User: The target is a bacterial molybdopterin synthase sulfur carrier subunit, with this sequence: MWVKVKFFASLRELMNRADARVELPEGGSVEDVWLAASDGREKPANVLAAVNMEYVDFSAPVRDGDEVAFFPPVTGG

The starting antibody Fv is: VH: EVKLQESGGGLVQPGGSLKLSCATSGFTFDDYTMYWVRQTPEKRLEWVAYIWNYGLGDYYPDTVKGRFTISRDNAKNTLYLQMSRLKSEDTAMYYCAREEIGRGLDYWGQGTTVTVSS VL: DIVLTQSPSSLSASLGDTITITCHASQNVGSFLSWYQQKPGNIPKLLIYKASNLYTGVPSRFSGSGSGTGFTLTISSLQPEDIATYYCQQLEGRSRTFGGGTKLEIK

What is the site like?

Model: On the target's strands, F8, L48, A50, Y55, A69 and F71 offer a largely hydrophobic surface. Its loops add A9, M53, P72 and V74, while K6, R12 and E54 supply charges. Numbering runs sequentially along each chain, with no antibody scheme. Every structure and outcome here is computed, and none is measured.

User: What does light-chain G93->S do?

Model: It is predicted to be deleterious, so the starting design remains the parent sequence, the one each mutant is built on and compared with. Serine may restrict this part of CDR-L3, but neither version can be placed reliably on the target, so contacts offer no explanation.

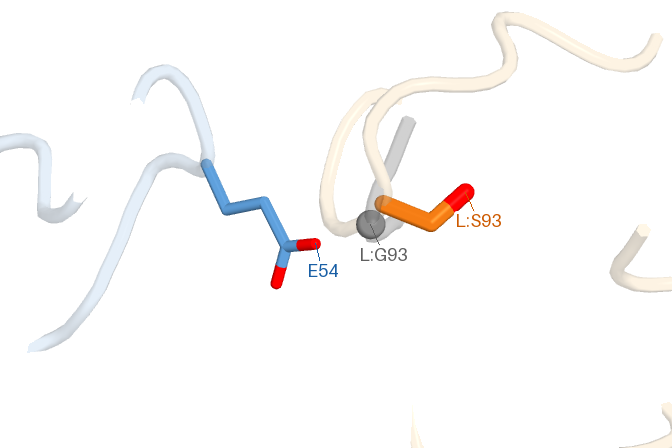
Light-chain G93->S is shown with target E54, the old side chain in gray, the new in orange and the target in blue. The close-ups each come from a single predicted structure, whose polar contacts are dashed; the text follows the consensus of the predictions, so the two can differ.

User: And heavy-chain Y54->G with G57->F, in CDR-H2?

Model: Predicted affinity falls. The pair removes an aromatic ring and adds another farther along the loop. Without a trustworthy complex, neither change can be singled out.

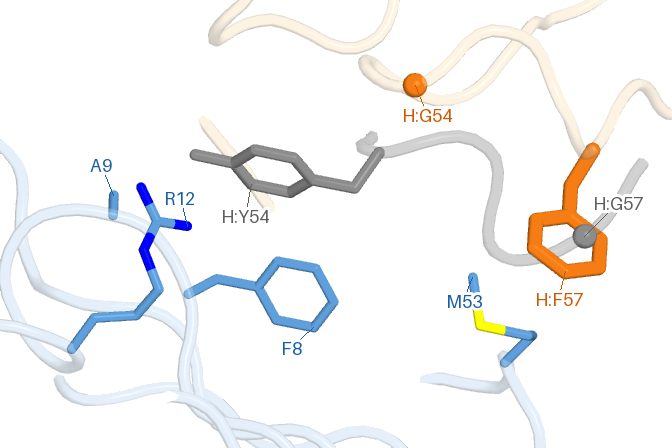
Heavy-chain Y54->G and G57->F appear with target F8, A9, R12 and M53.

User: How about heavy-chain Y54->M with E99->V?

Model: This mutant gives a predicted loss. CDR-H2 gives up a ring and CDR-H3 a negative charge, but the binding geometry is too uncertain to say which matters.

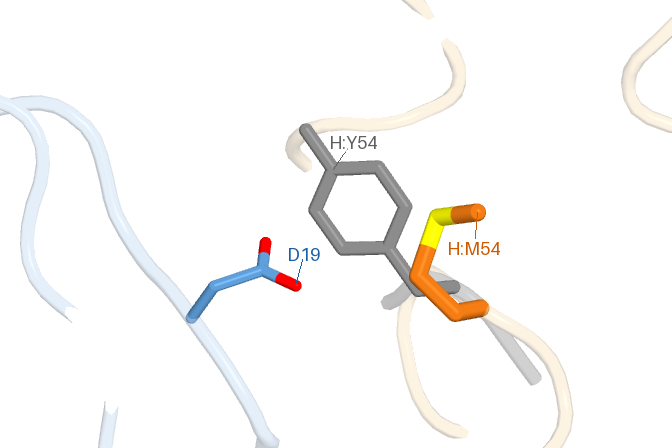
Heavy-chain Y54->M is drawn with target D19, the old binder laid onto the new pose.

User: What about heavy-chain Y32->K with W52->F?

Model: Predicted binding is reduced. A charge replaces a ring in CDR-H1, and a CDR-H2 aromatic shrinks, again with no dependable contacts to interpret.

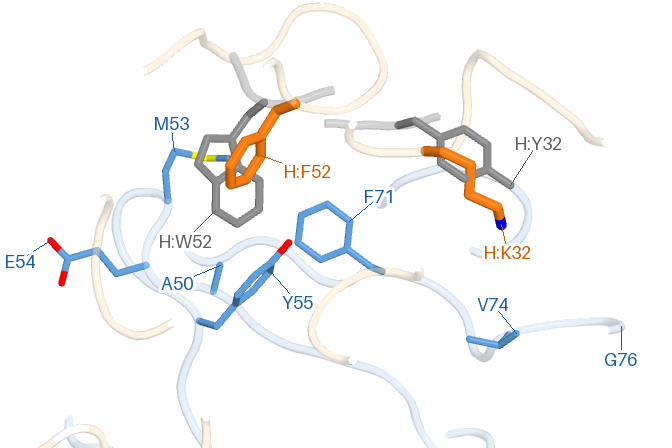
Heavy-chain Y32->K and W52->F appear with target A50, M53, E54, Y55, F71, V74 and G76.

User: How do heavy-chain Y54->D and L56->G fare?

Model: They are predicted to be deleterious, and the parent sequence stays as it began. Stripping nonpolar surface from CDR-H2 may suit a hydrophobic site poorly, though there is no reliable pose to confirm it.

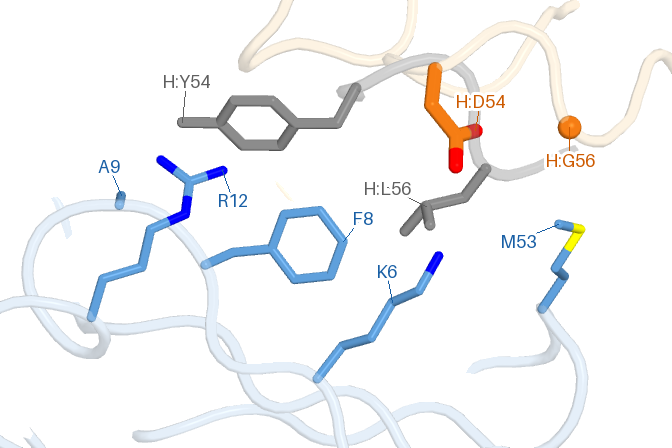
Heavy-chain Y54->D and L56->G are shown with target K6, F8, A9, R12 and M53.

User: And heavy-chain L56->A with I101->L?

Model: This is a predicted gain, and the mutant becomes the parent sequence. A credible pose emerges, with heavy-chain L101 in CDR-H3 resting against target F71 and P72, and heavy-chain A56 grazing target M53. Leucine plausibly suits those nonpolar rings, but either change could be responsible.

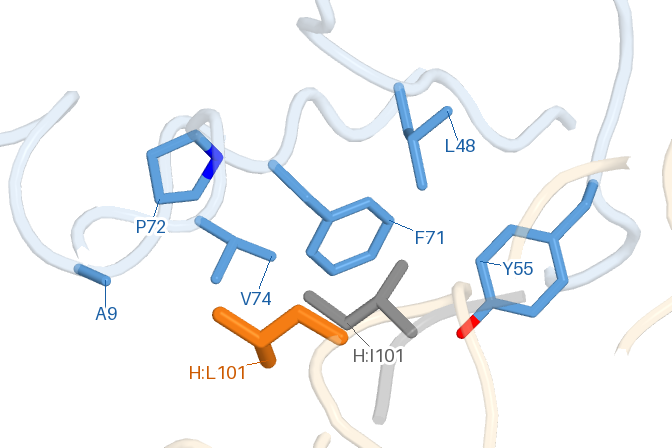
Heavy-chain I101->L appears with target A9, L48, Y55, F71, P72 and V74.

User: What happens with heavy-chain Y54->D and L101->I?

Model: Predicted affinity falls sharply. In the parent sequence, heavy-chain Y54 lies against target K6, F8, M53 and A69, and heavy-chain L101 against target F71 and P72. The mutant has no clear placement. A small, charged aspartate is probably a poor substitute for the ring, although the isoleucine could contribute too.

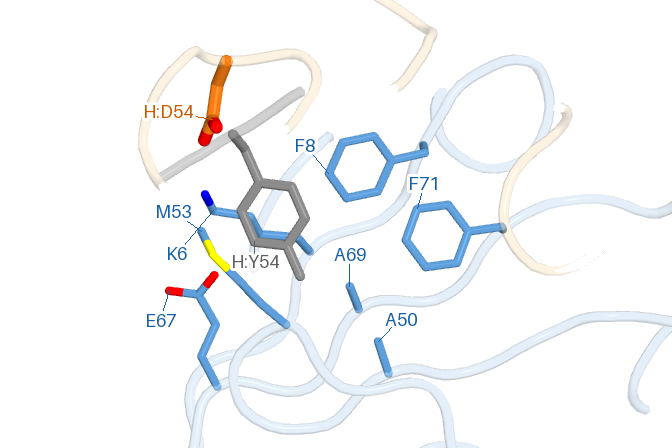
Heavy-chain Y54->D is drawn with target K6, F8, A50, M53, E67, A69 and F71.

User: What does heavy-chain N53->P do alone?

Model: Predicted binding is improved, and the change is kept. The asparagine only brushes target F8, whereas proline packs against it. Nearby, heavy-chain Y54 trades target M53 and A69 for contact with target R12 and a hydrogen bond to the backbone of target A9. Heavy-chain A56 settles onto target M53, while heavy-chain D31 loses its salt bridge to target R12. Proline may help both by offering a nonpolar ring and by shaping CDR-H2.

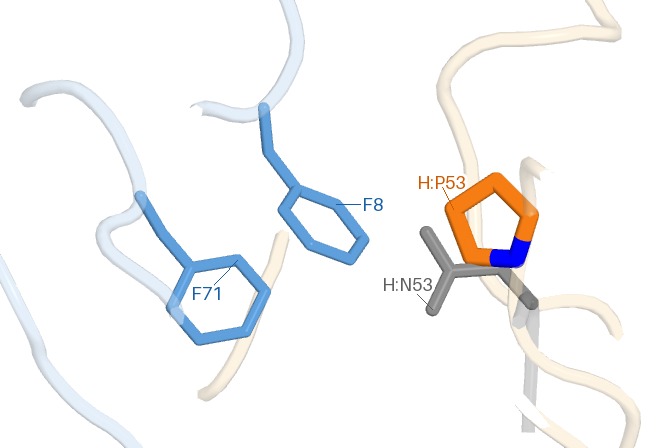
Heavy-chain N53->P is shown with target F8 and F71.

User: How about heavy-chain E100->G with light-chain G93->S?

Model: The result is a large predicted loss. Beforehand, heavy-chain E100 leans on target V74, and light-chain G93 just reaches target M53 and E54. Afterward the pose is uncertain. Glycine removes a packing side chain and may loosen CDR-H3, but the serine is also unfavorable alone in the starting design, so both may contribute.

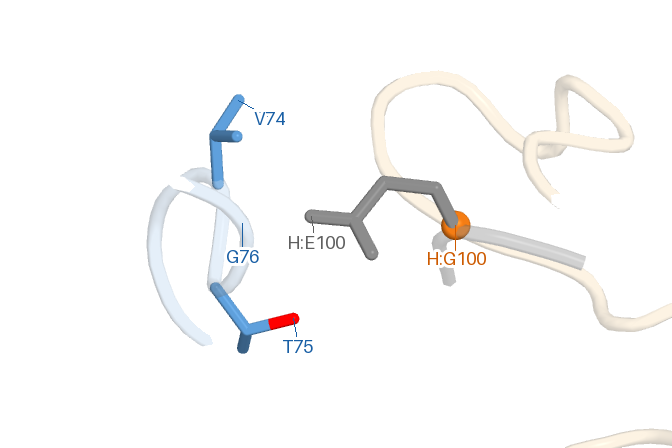
Heavy-chain E100->G appears with target V74, T75 and G76, the mutant laid onto the earlier pose.

User: And heavy-chain R103->S with light-chain F32->P?

Model: Predicted binding is greatly reduced. Heavy-chain R103 hydrogen-bonds to the target backbone at N46 and P72 and lies along target L48, P73 and V74. Light-chain F32, in CDR-L1, meets target Y55 and V56. With both large side chains gone, no convincing pose remains, possibly because too much contact surface is lost.

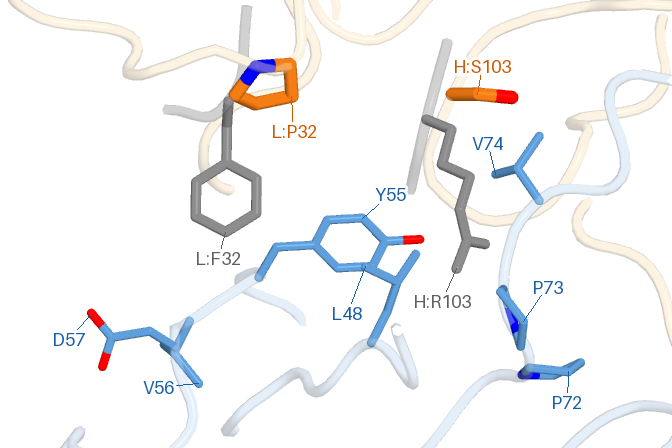
Heavy-chain R103->S and light-chain F32->P are drawn with target L48, Y55, V56, D57, P72, P73 and V74.

User: What about light-chain K50->M with R96->W?

Model: The pair is predicted to be strongly deleterious. Light-chain K50, in CDR-L2, rests on target L48, and light-chain R96, in CDR-L3, skims target Y55. The mutant cannot be placed with confidence. These modest contacts do not readily explain so large an effect.

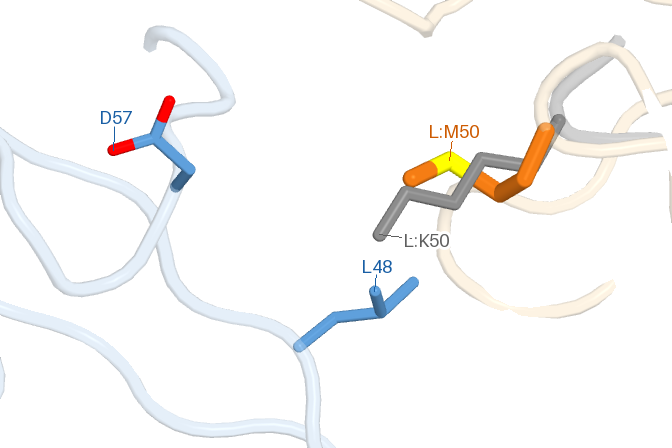
Light-chain K50->M is shown with target L48 and D57.

User: What does heavy-chain E99->M do?

Model: Predicted affinity falls steeply. The glutamate both packs against target Y55 and hydrogen-bonds to it, and with methionine the pose becomes unreliable. Methionine has similar reach but is a poor hydrogen-bond acceptor, so this lone change suggests that the tyrosine's hydroxyl needs a polar partner.

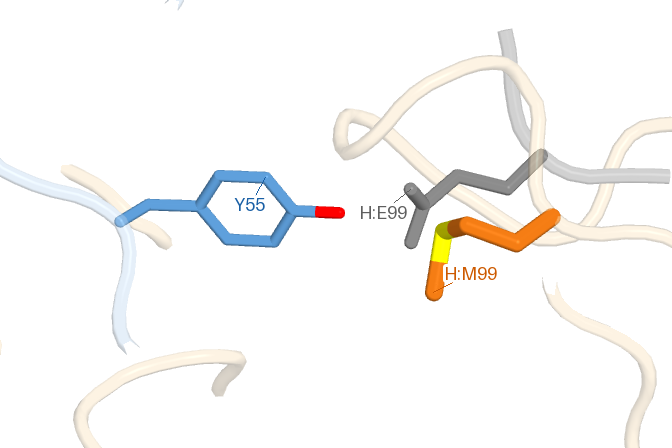
Heavy-chain E99->M appears with target Y55.

User: How do light-chain E92->K and R96->K fare?

Model: They are predicted to be beneficial, and both enter the parent sequence. Light-chain E92 hardly reaches target Y55. The lysine replacing it packs there, forms hydrogen bonds to that residue's backbone, including from its own backbone, and makes a salt bridge with target E54. Light-chain K96 stays marginal, near target M53 and Y55.

Elsewhere, heavy-chain W52 shifts from target Y55 to A50 and A69, heavy-chain Y50 takes over from A56 against target M53, and heavy-chain Y54 loses its bond to target A9. Reversing a charge beside an acidic target residue is a plausible cause of the gain, but the changes are not separated.

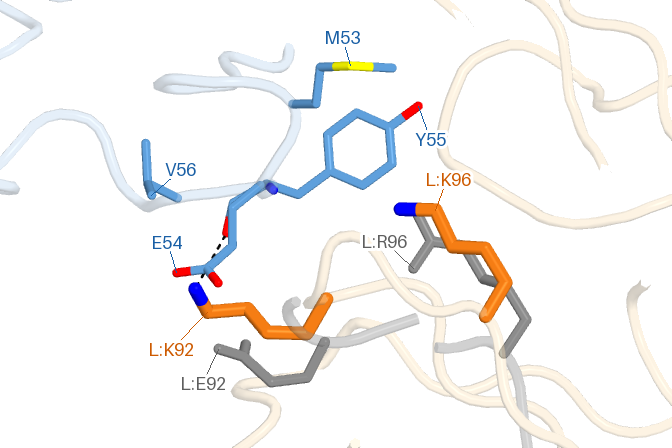
Light-chain E92->K and R96->K are drawn with target M53, E54, Y55 and V56.

User: And heavy-chain Y54->N with G102->S?

Model: This mutant brings a predicted loss. Heavy-chain Y54 presses against target F8 and R12, whereas asparagine keeps only a faint touch on the latter. Heavy-chain G102 hydrogen-bonds through its backbone to target Y55, while serine merely packs there. Either lost interaction could account for the result.

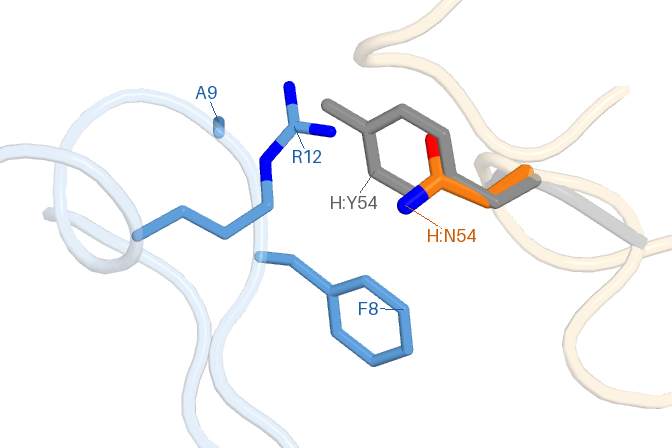
Heavy-chain Y54->N is shown with target F8, A9 and R12.

User: What about heavy-chain G102->L with light-chain K96->L?

Model: Predicted binding is sharply reduced. The parent sequence has the glycine's backbone bond to target Y55 and the lysine's glancing contacts with target M53 and Y55, while the mutant has no dependable pose. Both replacements of heavy-chain G102 occur in losing mutants, hinting that a side chain disturbs the loop there, though neither comes alone.

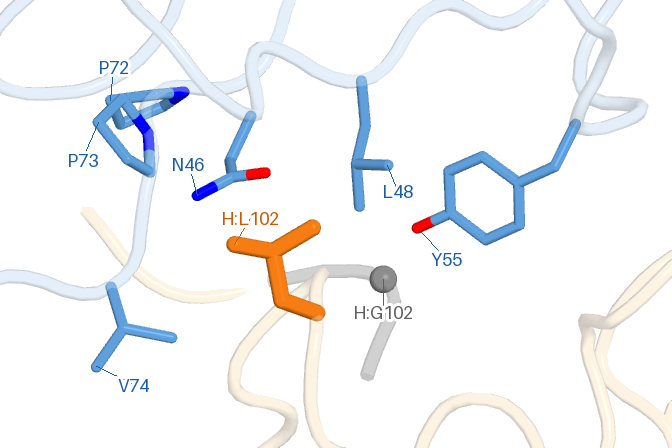
Heavy-chain G102->L appears with target N46, L48, Y55, P72, P73 and V74, the mutant laid onto the earlier pose.

User: What happens with heavy-chain L101->I and R103->H?

Model: Predicted affinity rises, and both changes are kept. Where leucine meets target F71 and P72, isoleucine meets target L48, Y55 and F71. Heavy-chain P53 also gains contact with target F71. The arginine's bond to the backbone of target N46 and its packing against target L48 and V74 give way to a histidine that only grazes V74.

The branched isoleucine may fit this arrangement better, but its share of the gain is unknown. Its presence here also points to heavy-chain Y54->D as the likelier problem in their earlier pairing.

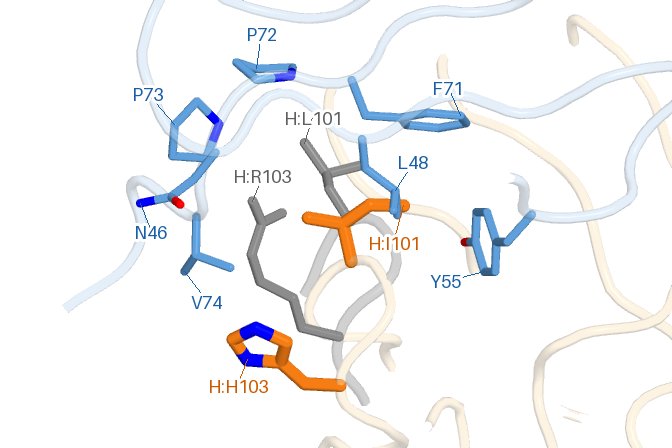
Heavy-chain L101->I and R103->H are drawn with target N46, L48, Y55, F71, P72, P73 and V74.

User: Which design is best overall?

Model: It is that last mutant: VH: EVKLQESGGGLVQPGGSLKLSCATSGFTFDDYTMYWVRQTPEKRLEWVAYIWPYGAGDYYPDTVKGRFTISRDNAKNTLYLQMSRLKSEDTAMYYCAREEIGHGLDYWGQGTTVTVSS VL: DIVLTQSPSSLSASLGDTITITCHASQNVGSFLSWYQQKPGNIPKLLIYKASNLYTGVPSRFSGSGSGTGFTLTISSLQPEDIATYYCQQLKGRSKTFGGGTKLEIK

It carries heavy-chain N53->P, L56->A and R103->H, plus light-chain E92->K and R96->K, with heavy-chain I101 back as it started. The predicted gain over the start is large, although confidence in the modelled interface is only moderate.

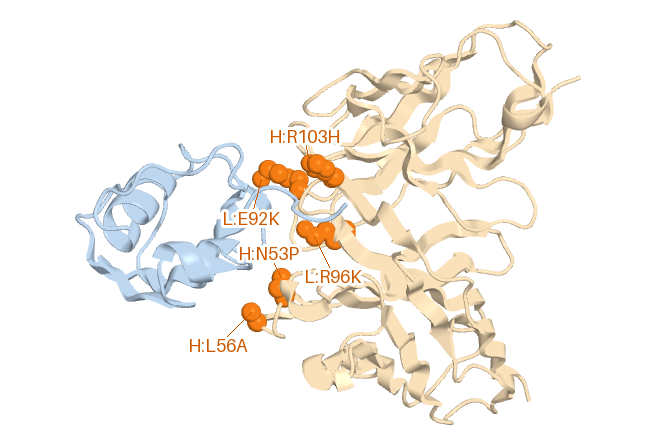
The whole final complex shows the target in pale blue and the binder in pale orange, with side chains that differ from the start as orange spheres.

User: What does this target want from a binder?

Model: The predictions favor nonpolar cover for target F8 and F71. Heavy-chain W52 and P53 reach both, with the proline supported by a single change. An aromatic heavy-chain Y54 covers target F8 and R12, and an aliphatic heavy-chain I101 spans target L48, Y55 and F71.

They also favor surrounding target Y55 with both packing and hydrogen bonds. Heavy-chain E99 supplies an acceptor for its side chain, light-chain F32 and L91 supply nonpolar surface, and light-chain K92 bonds to its backbone. That lysine's salt bridge is absent from the final model, so it may be secondary.

The clearest changes to avoid are heavy-chain E99->M and light-chain G93->S, each a predicted loss alone. Paired changes argue more tentatively against replacing heavy-chain W52, Y54, E100 or G102, or light-chain F32, and against making light-chain K50 or K96 hydrophobic.